# Substitutions in a nanobody modelled against an invasion associated locus B family protein

The target was an invasion associated locus B family protein from Acuticoccus, and the sequence used may represent one domain of it. The binding site lay mainly on its strands, with contributions from adjoining loops and a helix. All structures and binding outcomes described here were predicted from models of the complex, and none was measured.

Target sequence: MAMMAIATAAALPTAPASAQDDNAWVKICNTDPKANKQLCLITQELRTDSGQFLASVAIRETPGEARKSLLVSVPVGMLIQPGVQLQIDGSKAEQARYSICFPNACYAELAIDAGFVTRLKAGGKLQLTTVNQQAKPVRFDLTLIGFTSAYDGEGINPQELQQKQADLQRQLEDKAQKMRDRLVAEQRKAVEESSQ

Starting nanobody (VHH), 122 residues: QVQLVESGGGLVQAGGSLRLSCAASGSISSNYNMGWYRQAPGKQRELVAVINSGGGTRYADSVEGRSTISSDNAKNTVYLQLSSLKPEDTAVYYCNAHDIRFAHYSETFGYWGQGTQVTVSS

Predicted structure:
């Protein structure tokens, strides 16, 4: 049996694959110390191919309460007055207003209700549109695939999220080190052979 | 677990300077900003300065021009240099680490140190 035909094809579906861990949405909950109530964020982020943070959306809620909000982060360098326009599948735009900028992103917020959440659950795409300093629109598209599952799920706490991110980072660093070690060994071997 | 320990606070005369340090234990991913907040008696905690993993910084208006935030990644430590101190700068200064996605909700979803007292006498 050819090694390539059986092992390669059969192995792909069984990895703890990005498809199972690639729900773009995650729900994170913690107890708000001042209110002594659960506060949950249901969030998705966009990153560049190199892993650099680019934009995010979070739905903020306390379970059982009607008042909710949507937090949007976008890159710095955008015009403040237009805010961020939000559209679900090309629907009527709603505006999130900027509140604060950090070195990596500016944050805008919109008050929402259960009706807005129902529209997110029924939608396929959430589009963020902001305006840069050249007065040009800048768009970020977020999938709503997986939103309902994440929103209705139990969520994880911040320690669980931080631990998973730290473990992933450690795994990626280990793989990069093994790759560098392999390449150095191959270079050393090639140099030794050429100096014969 | 991430733990943050502040040091460097104390009593200083107006016009003086202090350097606050925050040592982090445990792993802090590149998804986190680190920063300093302060809380004067009877007031809400407010941002002072924040630094991201790439060295980008932001300062509150009240301390801009009088403060510098920096990091030493080899020591897993963040510093806040305060100069031209005023009695209004008297507060407990807290180190914070927060996920960049939840910066708006850092009180609930961030890690906090126990704080270090800064007292500026006139």

Numbering is sequential along each chain and follows no antibody scheme. In the starting model, the binder's third complementarity-determining region (CDR3) lay across the target strands, CDR2 met the target loop around Pro103, and CDR1 added polar contacts. Each variant was built on and compared with the working design, the best sequence up to that point. All substitutions were in the binder.

## Variant 1: His104Pro

His104Pro was predicted to raise affinity greatly. In CDR3, the histidine had touched target Leu71 and hydrogen-bonded to target Glu109. Proline gave up that bond, kept Leu71 and added target Tyr107, while binder Phe102 reached target Ala58. Its nonpolar ring probably suited this patch and may have stiffened the loop in its bound shape. This variant became the working design.

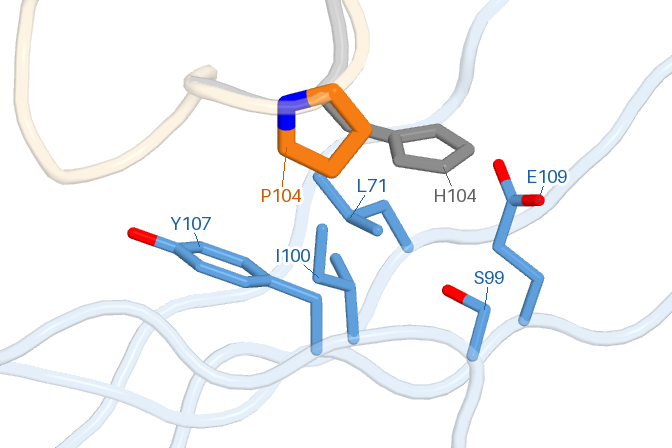
His104Pro, with the old side chain in gray, the new one in orange and target residues, including Leu71, Tyr107 and Glu109, in blue. In every panel, a dashed line is a polar contact in that particular model; the text follows the consensus of the predictions, so the two can differ.

## Variant 2: Arg58Asp

With Arg58Asp, the binder was expected to underperform the working design. The CDR2 arginine had rested against target Ile100, Phe102 and Pro103 and hydrogen-bonded to the backbone of target Cys101. Aspartate only grazed this region, probably because it is too short and cannot donate the same bond.

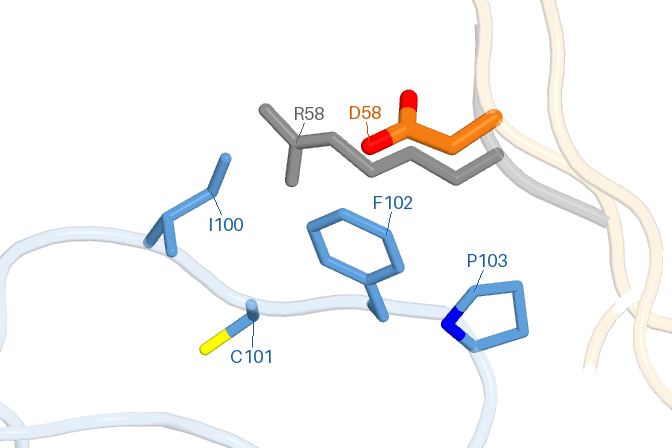
Arg58Asp beside target Ile100, Cys101, Phe102 and Pro103.

## Variant 3: Ser27Phe + Ile100Ser + Ala103Leu + Thr108Val

This combination greatly weakened the predicted interaction. In CDR1, Phe27 added contacts along the target helix, and in CDR3, Leu103 and Val108 kept their predecessors' partners. Ser100 hydrogen-bonded to target Asn104 but lost the nonpolar contact with target Phe53, and binder His98 left target Phe102. The lost packing may have mattered, although no substitution was isolated.

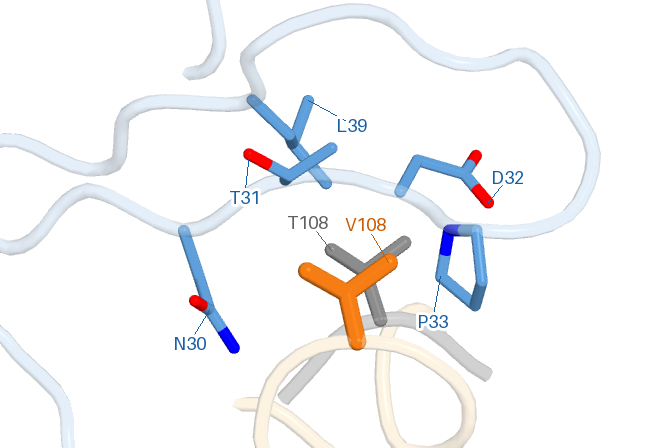
Thr108Val beside target Asn30, Asp32 and Leu39.

## Variant 4: Arg58Leu + Phe102Val + Tyr105Asp + Phe109Ile

Predicted binding fell sharply with these substitutions, and no reliable complex was obtained. In CDR3, Phe102 and Phe109 had covered target Ile28 and Leu41, while Tyr105 had lain against target Leu41, Arg60 and Leu71 and hydrogen-bonded to target Ser69 and Glu109. Removing these rings along with Arg58 plausibly stripped away much of the interface.

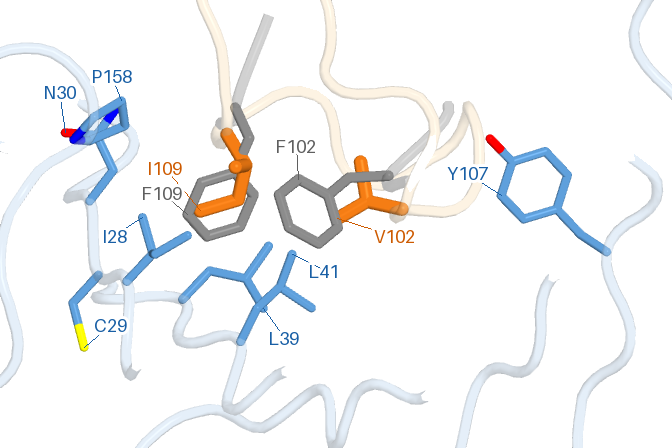
Phe109Ile and Phe102Val near target Ile28, Leu39 and Leu41.

## Variant 5: Gly56Asp + Tyr105Gln + Phe109Ile

Following these substitutions, the target was expected to be bound far worse than by the working design. Asp56 in CDR2 settled against target Pro103, but Gln105 traded the tyrosine's packing for hydrogen bonds to target Arg60 and Ser99, and Ile109 retained only target Ile28 and Leu41. The pose shifted, breaking CDR1 hydrogen bonds and bringing binder Arg101 near the like charge of target Arg47.

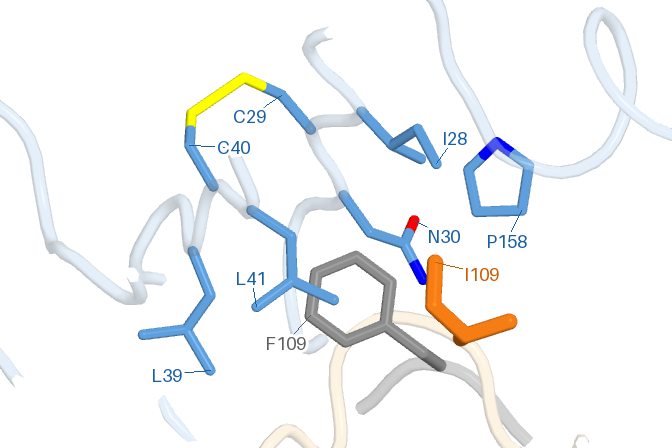
Phe109Ile near target Ile28, Asn30, Leu39 and Leu41.

## Variant 6: Asn33Leu + Arg58Phe + Tyr105Ile

These substitutions were expected to lower affinity greatly, and the binder could not be placed with confidence. Asn33 in CDR1 had hydrogen-bonded to target Asn104, Arg58 to the target backbone, and Tyr105 to target Ser69 and Glu109. None of the nonpolar replacements could supply these bonds, which may explain the decline.

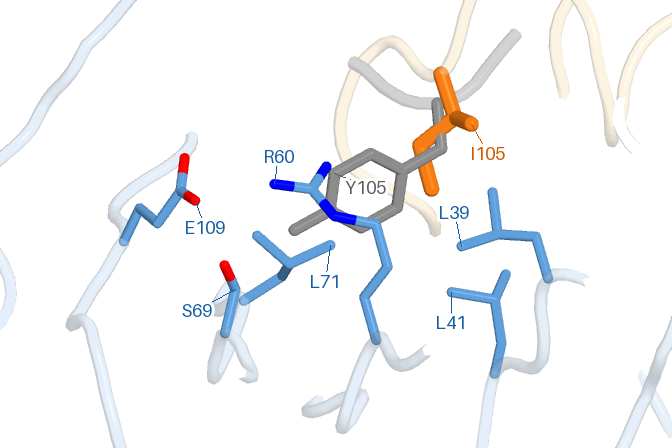
Tyr105Ile near target Leu41, Arg60, Ser69, Leu71 and Glu109.

## Variant 7: Arg101Leu + Pro104Ala + Tyr105Ala + Phe109Ile

With this set, the binder was predicted to fall far behind the working design. Its pose was uncertain, so new contacts could not be assigned. Leucine could not reproduce the salt bridge from Arg101 to target Glu45, and the other changes removed the proline and two aromatic side chains from CDR3.

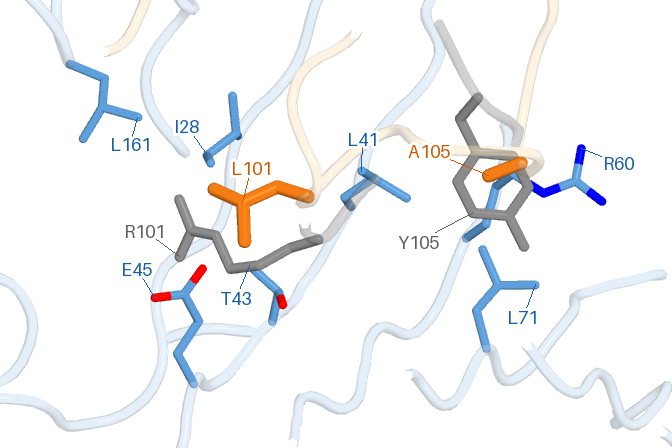
Arg101Leu and Tyr105Ala near target Leu41, Glu45, Arg60 and Leu71.

## Variant 8: Thr57Leu + Arg58Lys + Pro104Gly + Phe109Ile

These changes greatly weakened the computed interaction and left no dependable pose. Thr57 in CDR2 had only brushed target Pro103, and lysine preserved the charge of Arg58. Glycine may have loosened CDR3 and isoleucine offered less surface than Phe109, but their effects could not be separated.

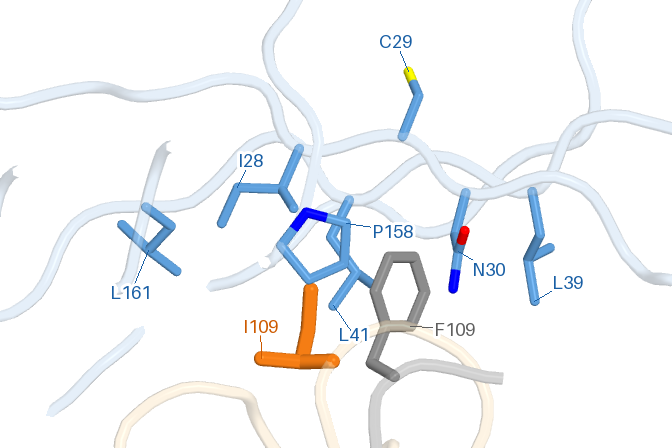
Phe109Ile beside target Ile28, Cys29, Leu39 and Leu41.

## Variant 9: Asn52Lys

Predicted binding went down with Asn52Lys. The CDR2 asparagine had touched target Pro103, and lysine kept this contact while adding target Asn104. Binder Phe102 lost target Ala58. The contacts offered no clear explanation, although a long, charged side chain may fit poorly against this uncharged stretch.

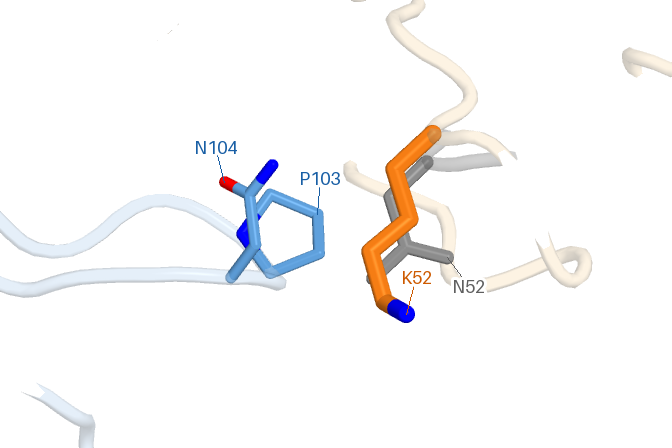
Asn52Lys beside target Pro103 and Asn104.

## Variant 10: Gly56Leu + Phe102Met + Phe109Tyr

After these substitutions, the target was expected to be bound less well than by the working design. Leu56, like glycine, made little contact. Met102 kept target Ile28 and Leu41 but lost Thr43 and Ala58. Tyr109 hydrogen-bonded to the backbone of target Ile28 and Leu39 and reached Pro158, but left Cys29, Asn30 and Cys40. The new bonds apparently did not offset the altered packing.

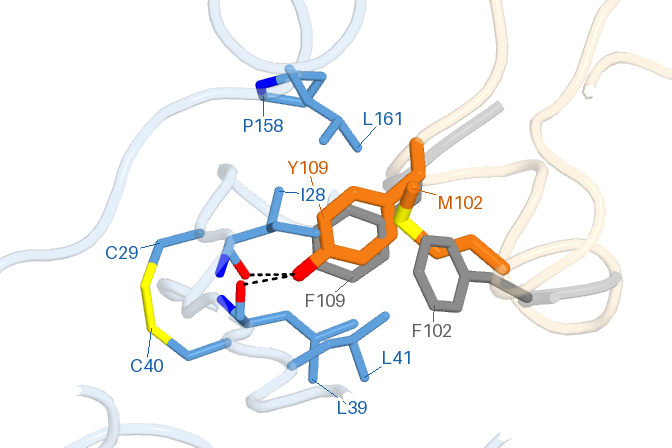
Phe109Tyr and Phe102Met near target Ile28, Leu39, Leu41 and Pro158.

## Variant 11: Tyr105Phe + Phe109Ile + Tyr111Gln

This combination was predicted to reduce affinity greatly, with no trustworthy model of the complex. Phe105 lacked the hydroxyl that had bonded to target Ser69 and Glu109, and Gln111 replaced a CDR3 tyrosine bonded to target Gln162. Because Phe109Ile was also present, the value of either hydroxyl remained unresolved.

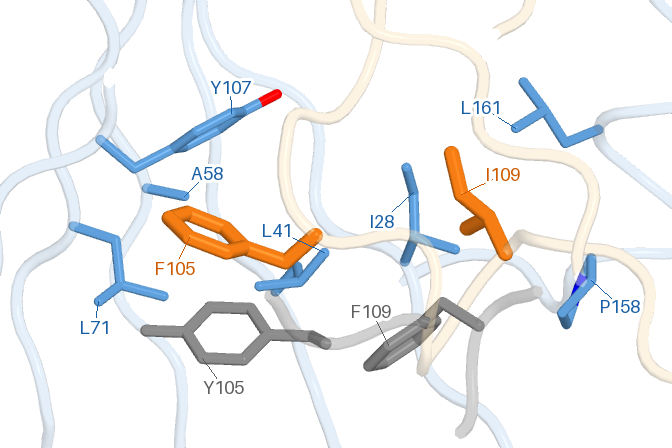
Tyr105Phe and Phe109Ile near target Ile28, Leu41 and Leu71.

## Variant 12: Arg101Gln

With Arg101Gln, the binder was expected to track the working design closely. Glutamine replaced the salt bridge to target Glu45 with hydrogen bonds to target Thr43 and Glu45, keeping contact with Ser56 but losing Phe53 and Ser73. A neutral polar side chain therefore seemed sufficient. Binder Phe102 again lost target Ala58, suggesting that this contact mattered little. The working design was unchanged.

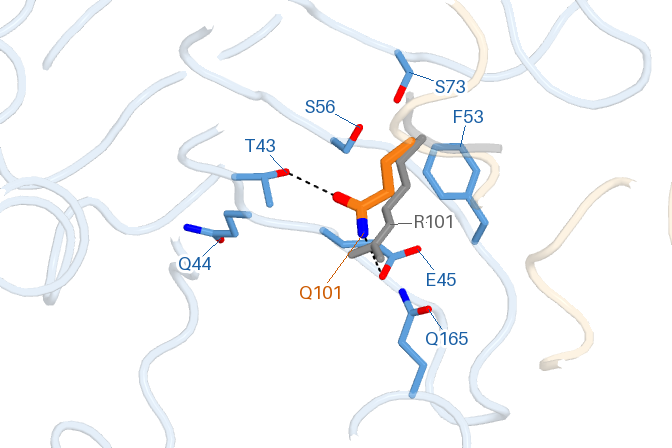
Arg101Gln beside target Thr43, Glu45, Phe53 and Ser56.

## Variant 13: Ile28Leu + Asn52Ser + Thr108Val

Together these substitutions strengthened the predicted interaction. Leu28 in CDR1 grazed target Gln162, where isoleucine had made no steady contact. Ser52 touched target Asn104 instead of Pro103, and binder Ile100 gained target Ala105. Val108 kept the backbone hydrogen bond to target Asn30 and the packing against target Asn30, Asp32 and Leu39. These modest changes did not identify the source of the gain. All were carried into the working design.

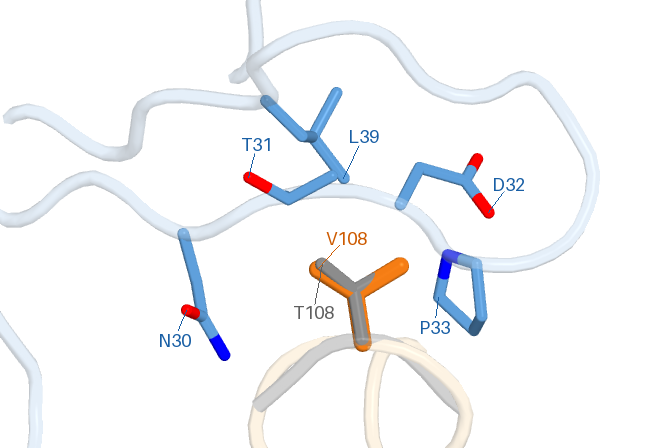
Thr108Val among target Asn30, Thr31, Asp32 and Leu39.

## Variant 14: Ile100Val

Predicted binding stayed about level with Ile100Val. Valine kept target Phe53 and Asn104 and the backbone hydrogen bond to target Tyr107. It lost target Ala105, and binder Phe102 lost target Leu161. The smaller branched side chain apparently sufficed, but the variant was not carried forward.

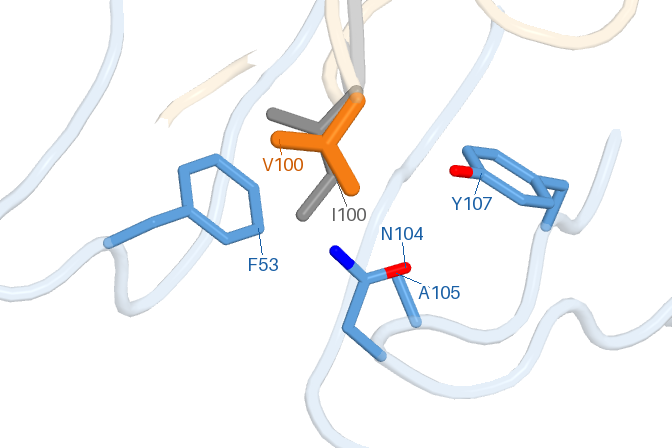
Ile100Val beside target Phe53, Asn104, Ala105 and Tyr107.

## Variant 15: Met34Arg + Ile100Val + Arg101Gln + Glu107Asp

Following these substitutions, the target was expected to be bound better than by the working design. Position 34 in CDR1 made no steady contact before or after, and position 107 in CDR3 remained peripheral, near target Pro33. Val100 kept target Phe53 and Asn104. Gln101 gave up the salt bridge, hydrogen-bonded to target Thr43 and lay against target Glu45, Phe53 and Ser56, while binder Asn31 gained a hydrogen bond to Glu45. Ile100Val and Arg101Gln had each been about neutral alone, so the gain may have arisen from their pairing or indirectly from the other two. This variant became the working design.

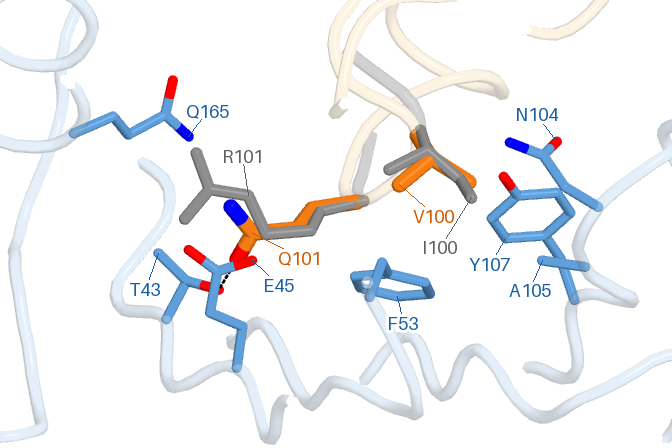
Arg101Gln and Ile100Val near target Thr43, Glu45, Phe53 and Asn104.

## Variant 16: Gly56Phe + Gln101Asn + Val108Ala + Phe109Leu

This set was predicted to lower affinity greatly. Phe56 hardly engaged the target, and Asn101 hydrogen-bonded to target Glu45 and Ser56 but lost Thr43 and Phe53. Ala108 kept its backbone bond to target Asn30 without packing against it, Leu109 retained only target Leu39 and Leu41, and binder Val100 left target Phe53. The smaller CDR3 side chains probably covered the strands less completely.

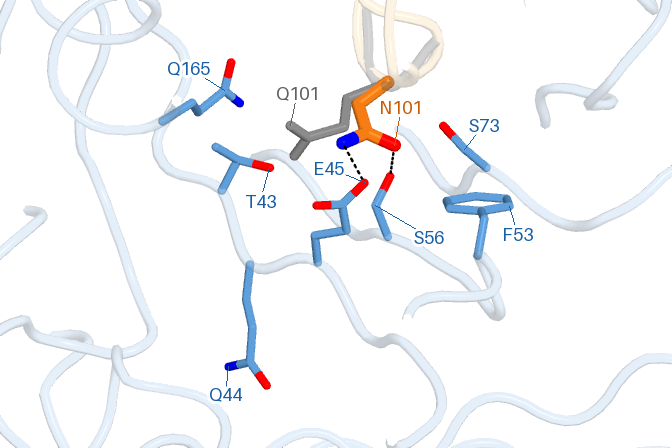
Gln101Asn beside target Thr43, Glu45, Phe53 and Ser56.

## Final design

The best design overall was variant 15, carrying Ile28Leu + Met34Arg + Asn52Ser + Ile100Val + Arg101Gln + His104Pro + Glu107Asp + Thr108Val. It was predicted to bind far better than the starting nanobody, with a confidently modelled interface.

Final sequence: QVQLVESGGGLVQAGGSLRLSCAASGSLSSNYNRGWYRQAPGKQRELVAVISSGGGTRYADSVEGRSTISSDNAKNTVYLQLSSLKPEDTAVYYCNAHDVQFAPYSDVFGYWGQGTQVTVSS

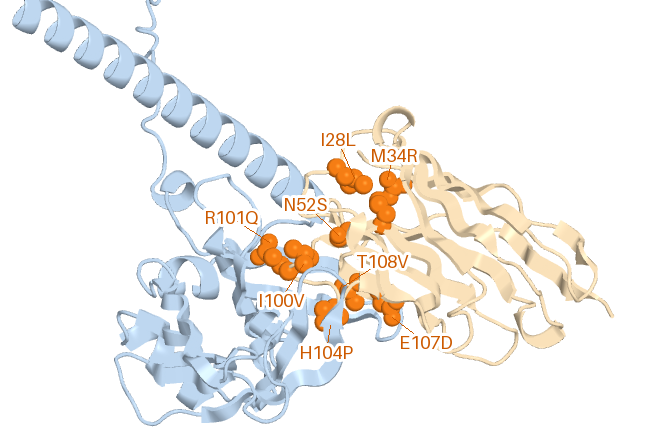
The final complex, with the target in pale blue, the binder in pale orange and side chains differing from the start as orange spheres.

## What the predictions favor at this site

The predictions favored a CDR3 that covered target Ile28, Leu39, Leu41 and Leu71 with ring-shaped side chains: binder Phe102, Pro104, Tyr105 and Phe109. Pro104, which also met target Tyr107, was the only substitution to give a predicted gain on its own. Every variant altering binder Phe102, Tyr105 or Phe109 fared worse, although these positions were changed only in combinations.

Around this core, the models accepted isoleucine or valine at binder position 100 against target Phe53, arginine or glutamine at 101 near target Glu45, and threonine or valine at 108. In CDR2 they favored Arg58, which combined packing with a hydrogen bond to the target backbone, and a small polar residue at 52. On this evidence, the changes to avoid were aspartate at binder position 58, lysine at 52, and combinations that shrank the CDR3 aromatics, even when they added hydrogen bonds or contacts elsewhere.